# A nanobody against the sulfurtransferase TusA

The surface this nanobody covers on bacterial TusA consists of one face of a helix, the edge of a neighbouring strand, and the largely hydrophobic strip between them.

Target sequence: MDGARADVTIDCCGLYCPMPVINAQSALEKMTGGQTLEITATDDGVADDFPMFCKSRKLKLLKLEKHDGVYTILIQKPCEAR

Starting nanobody: EVQLQASGGGLVQAGGSLRLSCAASGSISSYDSLAWYRQSPGKERELVAKSSSGGTNYADSVKGRFTISNDAAKNTVDLQMNSLKPEDTAVYYCNAELPLDNPLTNVKLRVWGQGTQVTVSS

Here is the predicted structure of the unmutated complex.
Amino acid sequence: MDGARADVTIDCCGLYCPMPVINAQSALEKMTGGQTLEITATDDGVADDFPMFCKSRKLKLLKLEKHDGVYTILIQKPCEAR
Amino acid sequence: EVQLQASGGGLVQAGGSLRLSCAASGSISSYDSLAWYRQSPGKERELVAKSSSGGTNYADSVKGRFTISNDAAKNTVDLQMNSLKPEDTAVYYCNAELPLDNPLTNVKLRVWGQGTQVTVSS
């Protein structure tokens, strides 16, 4: 219950740059403001790609961690998306 | 837009019944699958019931007692829980899967509702 659960998850393991970001963008387009998106991925490029993606689109990057070869990325869509 | 909202949890005596509802944004027929999961303290989340393409699947521990169903009038997926036992105590989560709009990928969007606590007293 510590808020670790995301509202939406996508599994991008096995995909290479730029596919994890492309899929994250597609998922965010279906989400409402305030919802959180969790992405799992194995391509090391996500470590650079997702911070840049979030900065450029003013998304909140809540988590970017790597465990056992798997990145877990948590993003929050802002409530006031124009 | 995708959003799930679970409700119906509570405290019930053993042998009692409870109905959980999961309200979905958009038509529930557009989802590839709809499911209920549960998680007890100290255990991993487990599938309870899943409804997809004209079929249903239940965990062995709930067969004959629980029924997953779609309610088109309310646009919900419901879990009817009968003959409840103390071991059914858990946080229950609804889940839906749908394809992304991106034709370049097979990645599915998995949507989770907030958990609802079910407590069965002996």
């Amino acid at each position: 219950m510590d808020g670790a659960r995301a509202d939406v998850t996508i599994d991008c393991c096995g995909l290479y740059c730029p596919m994890p970001v492309i899929n994250a963008q597609s998922a965010l387009e279906k989400m409402t403001g305030g919802q959180t998106l969790e992405i799992t991925a194995t391509d090391d490029g996500v470590a650079d790609d997702f911070p840049m993606f979030c900065k450029s689109r003013k998304l909140k990057l809540l988590k970017l961690e790597k465990h056992d070869g798997v990145y877990t990325i948590l993003i929050q869509k802002p409530c006031e998306a124009r | 837009e995708v959003q799930l909202q679970a409700s119906g949890g509570g405290l019930v005596q053993a042998g009692g019944s409870l109905r959980l509802s999961c309200a979905a944004s958009g038509s529930i027929s557009s989802y590839d699958s709809l499911a209920w999961y549960r998680q007890s303290p100290g255990k991993e989340r487990e599938l309870v019931a899943k409804s997809s393409s004209g079929g249903t699947n239940y965990a062995d521990s709930v067969k004959g007692r629980f029924t997953i169903s779609n309610d088109a009038a309310k646009n919900t997926v419901d879990l009817q829980m009968n003959s409840l036992k103390p071991e059914d105590t858990a946080v229950y989560y609804c889940n839906a899967e749908l394809p992304l709009d991106n034709p370049l990928t097979n990645v599915k969007l998995r949507v989770w509702g907030q958990g609802t606590q079910v407590t069965v007293s002996s």

Numbering runs sequentially along each chain and follows no antibody scheme. All structures and binding effects here come from computation, not from measurement.

In the starting model, CDR3 lays Leu100, Leu104 and Thr105 along the target helix, while Val107 and Leu109 reach between helix and strand. Binder Asp101 forms a salt bridge with target Lys30. The backbones of binder Arg110 and Trp112 pair with target Thr9 and Asp7, respectively. At the margins, the binder's N-terminus meets target Lys30, Thr32 and Gln35, and its framework residues Arg45 and Tyr93 lie against target Arg5.

## The helix face and the strand edge

Trial 1 is L100W, and the calculation suggests poorer binding to the target. Binder Leu100 rests on target Asn23, Ser26 and Ala27, whereas tryptophan only grazes Asn23. Binder Val2 also loses its packing and backbone hydrogen bond with target Lys30. The indole is probably too bulky for this seat on the helix.

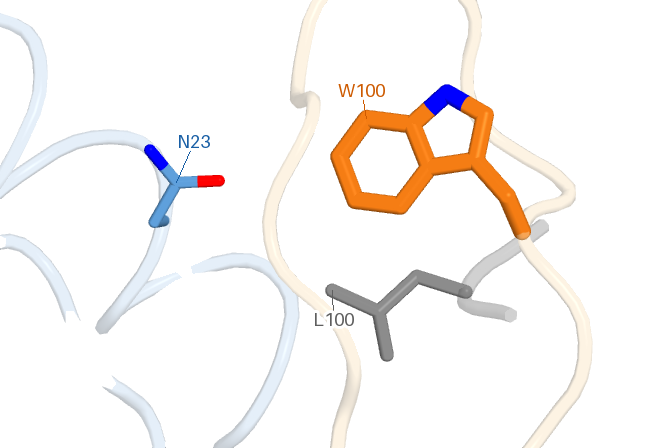
L100W near target Asn23, with the old binder laid onto the new pose, the old side chain gray, the new one orange and the target blue. In every panel, a dashed line is a polar contact in that particular model; the text counts only contacts that most of the models share.

With L100F and K108R in place in trial 2, the target is predicted to be engaged worse than by the best design so far. Phenylalanine keeps the leucine's contacts and adds target Lys30, while binder residue 108 still only brushes target Thr9 and Ile10. The contacts do not explain the drop, and this pair cannot tell us which edit causes it.

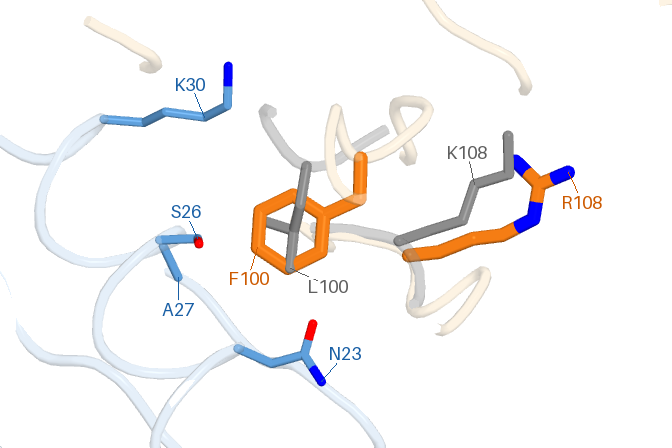
L100F and K108R, with target Asn23, Ser26, Ala27 and Lys30.

Trial 3 evaluates L104F with R110Q. This binder is expected to bind about as strongly as the best design so far. Phenylalanine takes over the leucine's contact with target Met19, and glutamine keeps the backbone bond to target Thr9 while also leaning on it. Binder Leu98 gains packing on target Lys30, and binder Trp112 a hydrogen bond to target Thr9, without evident benefit.

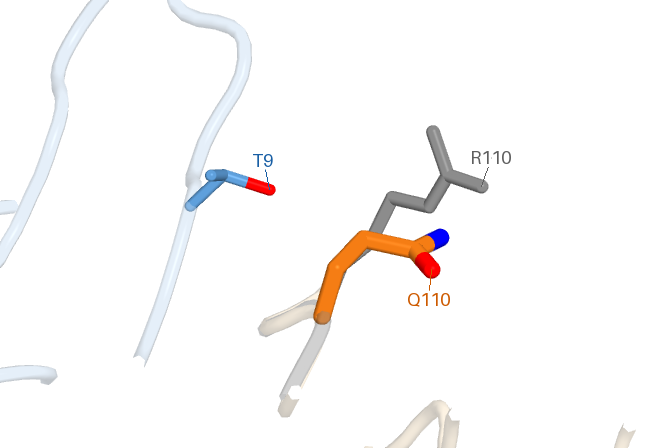
R110Q beside target Thr9.

Modelling L104M in trial 4 suggests essentially unchanged binding. Methionine lies against target Met19 as leucine does, a reasonable exchange of one greasy chain for another. Binder Val2 and Tyr93 lose their packing on target Lys30 and Arg5, respectively, at no apparent net cost.

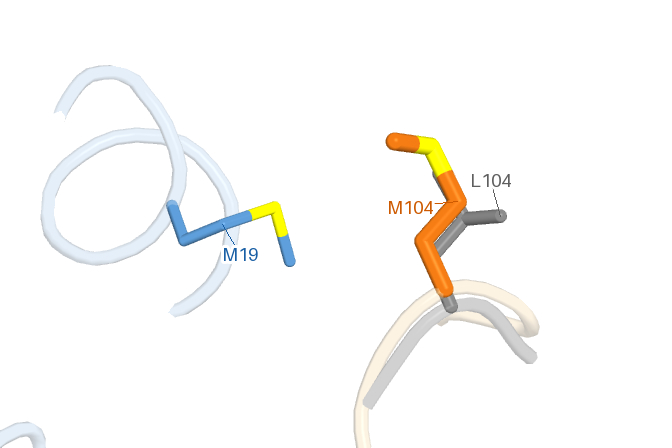
L104M beside target Met19.

With R110T in trial 5, modelled engagement is about as good as for the best design so far. The hydrogen bond to target Thr9 belongs to the main chain, so threonine keeps it, although binder Glu1 leaves target Thr32. The arginine's charge appears dispensable.

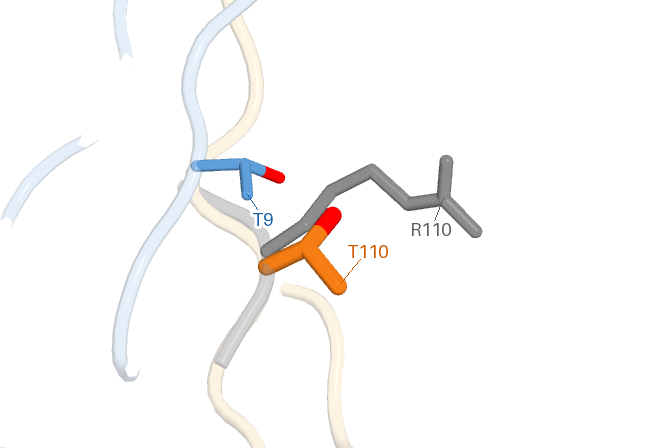
R110T beside target Thr9.

Trial 6 evaluates L104Y, and predicted binding again roughly matches the best design so far. Tyrosine keeps the contact with target Met19, while binder Thr105 trades target Asn23 for Leu15. Position 104 seems to have room for quite different shapes, provided they reach the methionine.

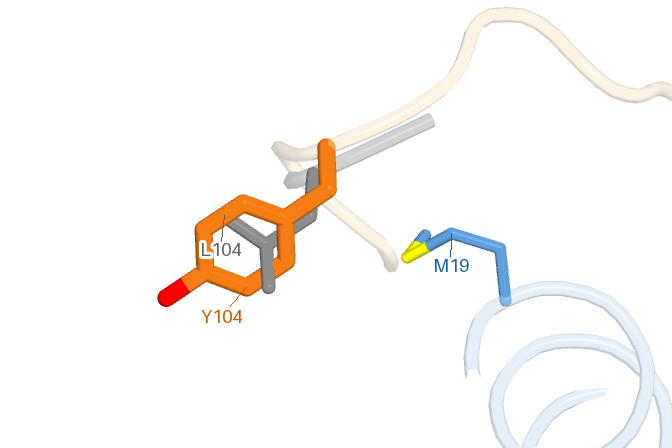
L104Y beside target Met19.

The calculation for L100H, trial 7, suggests poorer binding. Histidine gives up the leucine's hold on target Asn23, Ser26 and Ala27 and finds no lasting replacement, though binder Leu109 picks up target Ile10. A polar ring seems a poor substitute for an aliphatic chain on this patch.

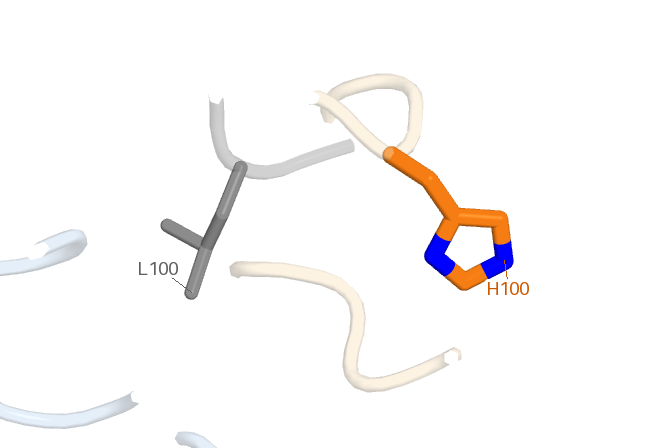
L100H, with the old binder laid onto the new pose and no target residue near enough to draw.

With L100F alone in trial 8, predicted engagement is worse than for the best design so far. The ring keeps target Asn23 and Ala27 but exchanges Ser26 for Ile10, and binder Asp101 loses its salt bridge. That bridge survives in trial 2, so its loss cannot explain both results. All three ring types fare worse here, which points to leucine's shape as the better fit.

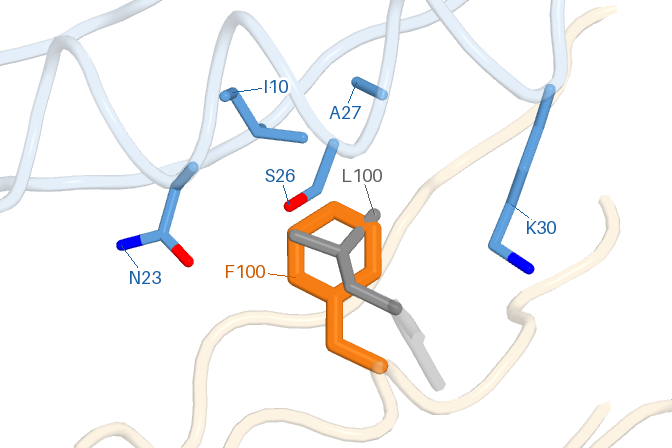
L100F with target Ile10, Asn23, Ser26, Ala27 and Lys30.

## The strand and the strip beside it

Trial 9 evaluates V107H. This binder is predicted to bind more weakly than the best design so far, which is still the starting one. Valine spans target Ile10 and Asn23. Histidine instead lies against target Asp11, Cys12 and Leu15 and hydrogen bonds to the Asp11 backbone. These new contacts apparently do not repay leaving the spot between strand and helix.

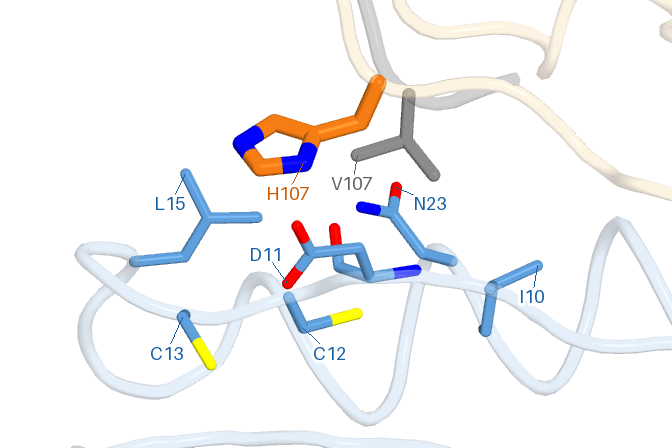
V107H with target Ile10, Asp11, Cys12, Cys13, Leu15 and Asn23.

Modelling R110N in trial 10 suggests better binding, and the edit is carried forward. The backbone bond to target Thr9 persists, binder Trp112 gains a hydrogen bond to the same threonine, and binder Val2 loses its packing on target Lys30. The Trp112 bond also appears in trials 1 and 3 without improvement, and threonine removes the arginine's charge without helping, so asparagine's advantage remains unexplained.

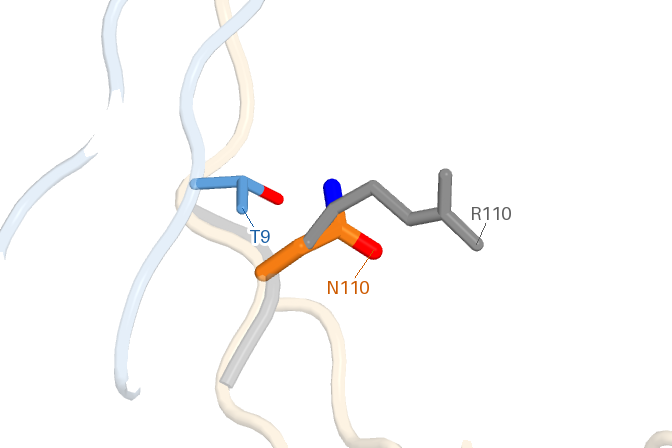
R110N beside target Thr9.

With L104S and V107G added in trial 11, modelled engagement is far worse than for the best design so far. Serine scarcely reaches target Met19, and glycine lets go of target Ile10 and Asn23. Binder Asp101 also comes close to the like charge of target Glu29. Lost hydrophobic packing is the likely cause, though this trial cannot divide it between the edits.

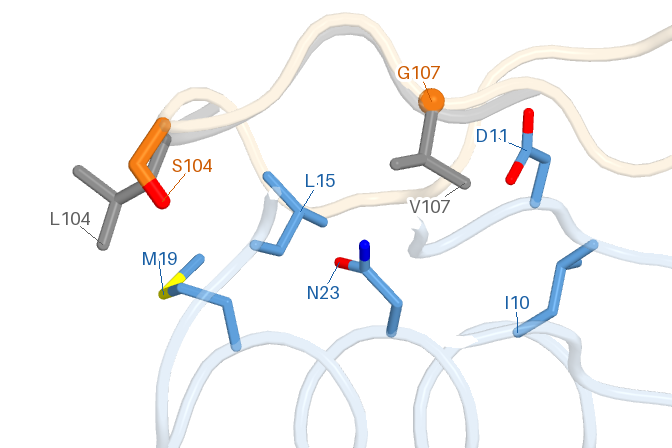
V107G and L104S, with target Ile10, Asp11, Leu15, Met19 and Asn23.

Trial 12 evaluates K108I with V111A. This binder is expected to bind far more weakly than the best design so far. Beforehand, binder Lys108 only skims target Thr9 and Ile10, and binder Val111 skims target Asp7. Afterwards, the nanobody cannot be placed reliably. One or both residues may support the loop's conformation, but there are no dependable new contacts to interpret.

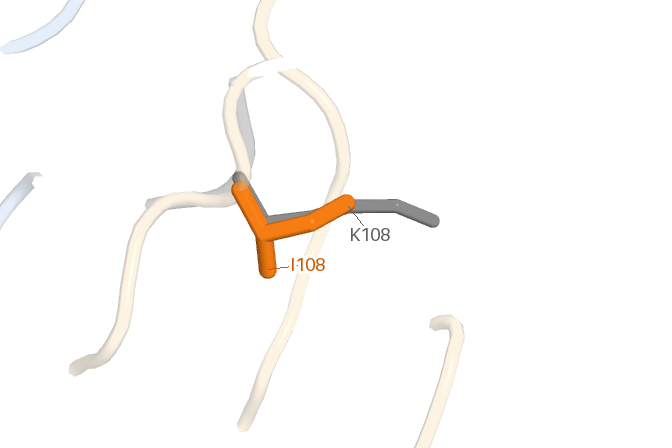
K108I, with no target residue near enough to draw.

## Around target Lys30

The calculation for L98Q, trial 13, suggests about the same binding. Leucine and glutamine both make only glancing contact with target Lys30, so the new amide has no firm partner there. The best design so far still carries only R110N.

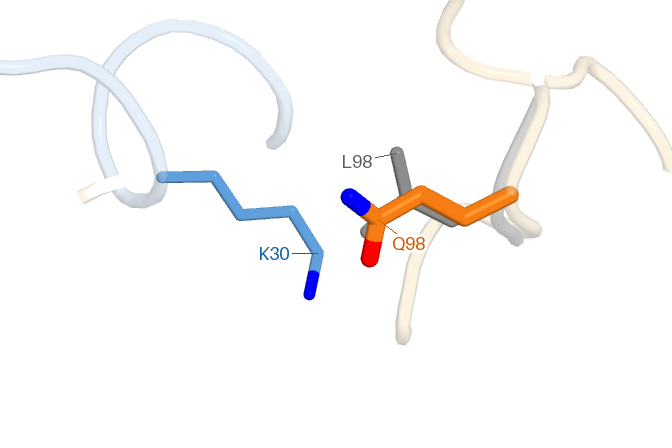
L98Q beside target Lys30.

With L98Q and D101E together in trial 14, the target is predicted to be engaged better than by the best design so far, and both edits are kept. Glutamate preserves the salt bridge to target Lys30, and binder Gln98 now hydrogen bonds to that lysine. Binder Val2 and Leu100 gain packing on it too, and binder Thr105 reaches target Leu15.

The longer acid may hold the lysine where its other partners can meet it. Since L98Q alone is neutral and D101E is not tried alone, the gain could belong to the glutamate or to the combination.

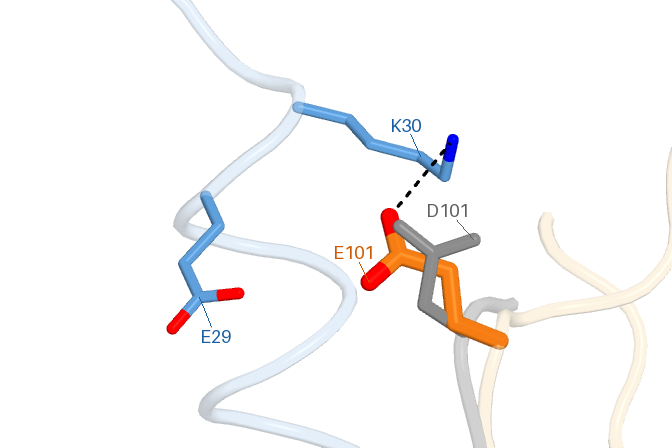
D101E with target Glu29 and Lys30.

Trial 15 evaluates L109F, and computed binding is weaker than for the best design so far. Phenylalanine retains the leucine's contacts with target Val8, Ala27 and Lys30 and adds Met31, while binder Val2 stops packing against the lysine. The larger ring may crowd a space that leucine already fills adequately.

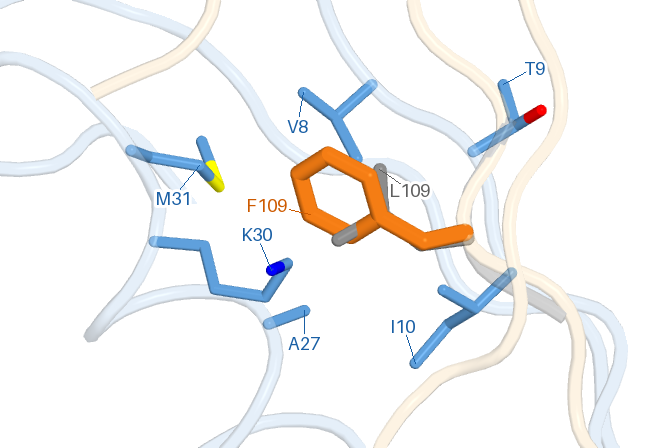
L109F with target Val8, Thr9, Ile10, Ala27, Lys30 and Met31.

## CDR3 across helix and strand

Modelling L100K with N110I in trial 16 suggests much poorer binding. Before the edits, binder Leu100 covers target Asn23, Ser26, Ala27 and Lys30, and binder Asn110 pairs with target Thr9. The variant has no trustworthy bound arrangement. A positive charge near target Lys30 could be unfavorable, but its effect cannot be separated from the isoleucine's.

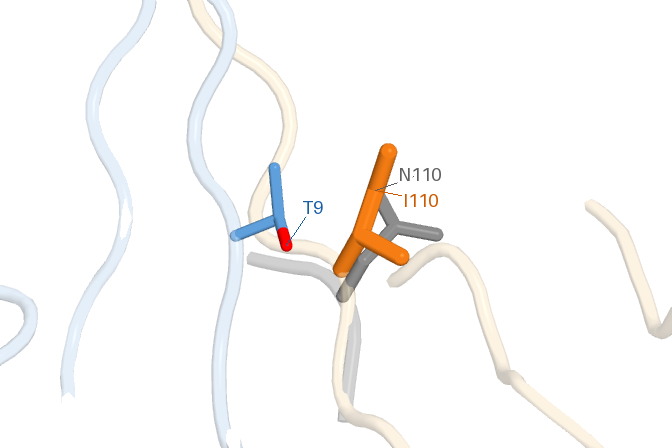
N110I with target Thr9.

With N102I in trial 17, predicted engagement is far worse than for the best design so far. The asparagine only brushes target Met19, Ile22 and Asn23, yet replacing it leaves the binder's placement uncertain. Such light contacts do not explain the loss. Asparagine can adopt turn conformations that isoleucine resists, so it may be shaping the loop.

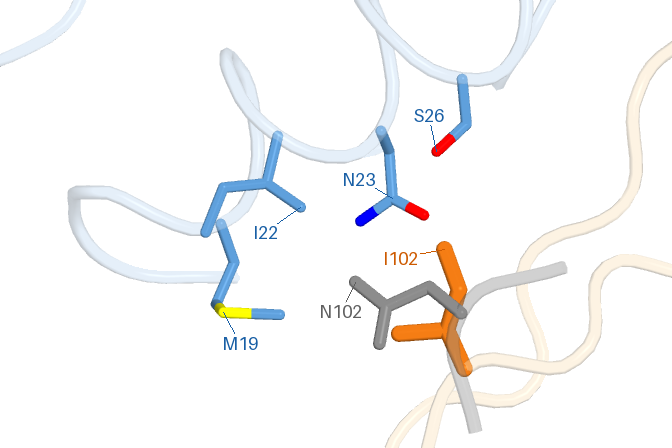
N102I, with the variant laid onto the earlier design's pose, beside target Met19, Ile22, Asn23 and Ser26.

Trial 18 evaluates L104I. This binder is expected to bind more weakly than the best design so far. Isoleucine loses steady contact with target Met19, and binder Arg45 and Asn110 lose packing on target Arg5 and Thr9, respectively. Leucine, methionine, phenylalanine and tyrosine all reach Met19, so branching next to the backbone is a plausible culprit.

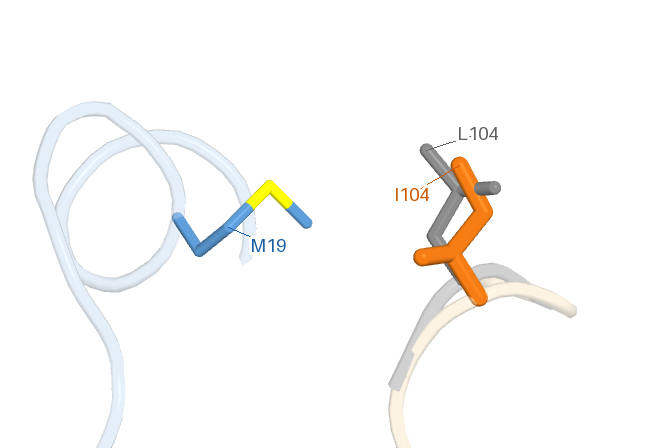
L104I with target Met19.

The calculation for V107G alone, trial 19, suggests much poorer binding. In the best design so far, valine sits against target Ile10, Cys12 and Asn23, while glycine hardly meets even Asn23. Removing the side chain probably leaves a gap and loosens the loop. This edit could account for the large drop in trial 11, although that does not show L104S to be harmless.

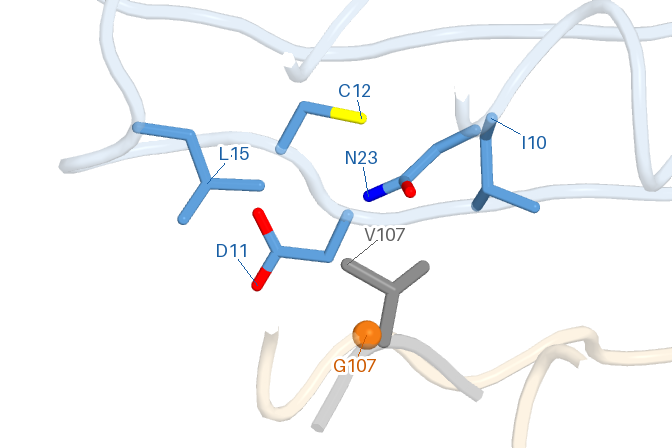
V107G with target Ile10, Asp11, Cys12, Leu15 and Asn23.

## The whole interface

The best design overall carries L98Q, D101E and R110N. It is predicted to bind better than the starting nanobody, with moderate confidence in the modelled interface.

Final nanobody: EVQLQASGGGLVQAGGSLRLSCAASGSISSYDSLAWYRQSPGKERELVAKSSSGGTNYADSVKGRFTISNDAAKNTVDLQMNSLKPEDTAVYYCNAEQPLENPLTNVKLNVWGQGTQVTVSS

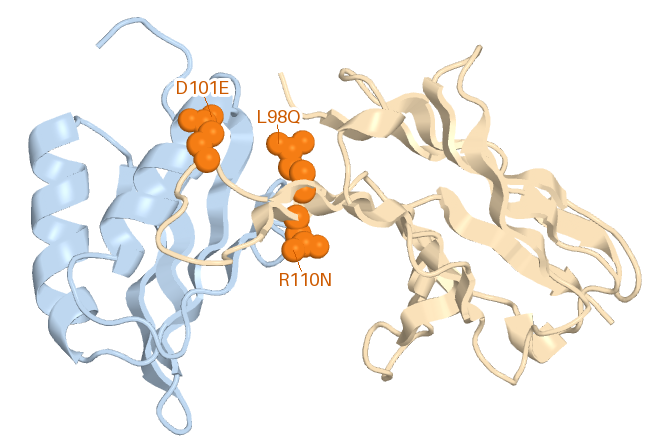
The final complex, with the target pale blue, the binder pale orange and the side chains that differ from the start as orange spheres.

The predictions favor a binder that covers the helix and the adjoining strip with modestly sized aliphatic side chains: leucine at 100, valine at 107 and leucine at 109. Position 104 is more permissive, accepting methionine or an aromatic ring in place of leucine against target Met19. Around target Lys30, the favored combination is a hydrogen-bonding glutamine at binder position 98 and a salt-bridging glutamate at 101. Along the strand edge, binder residues 110 and 112 supply backbone pairing, with asparagine the best of the residues tried at 110.

The same predictions argue against rings at binder positions 100, 107 and 109, even when they add contacts, and against glycine at 107 or isoleucine at 102 or 104. They also favor keeping binder Lys108 and Val111, whose joint replacement is costly despite how little they touch the target.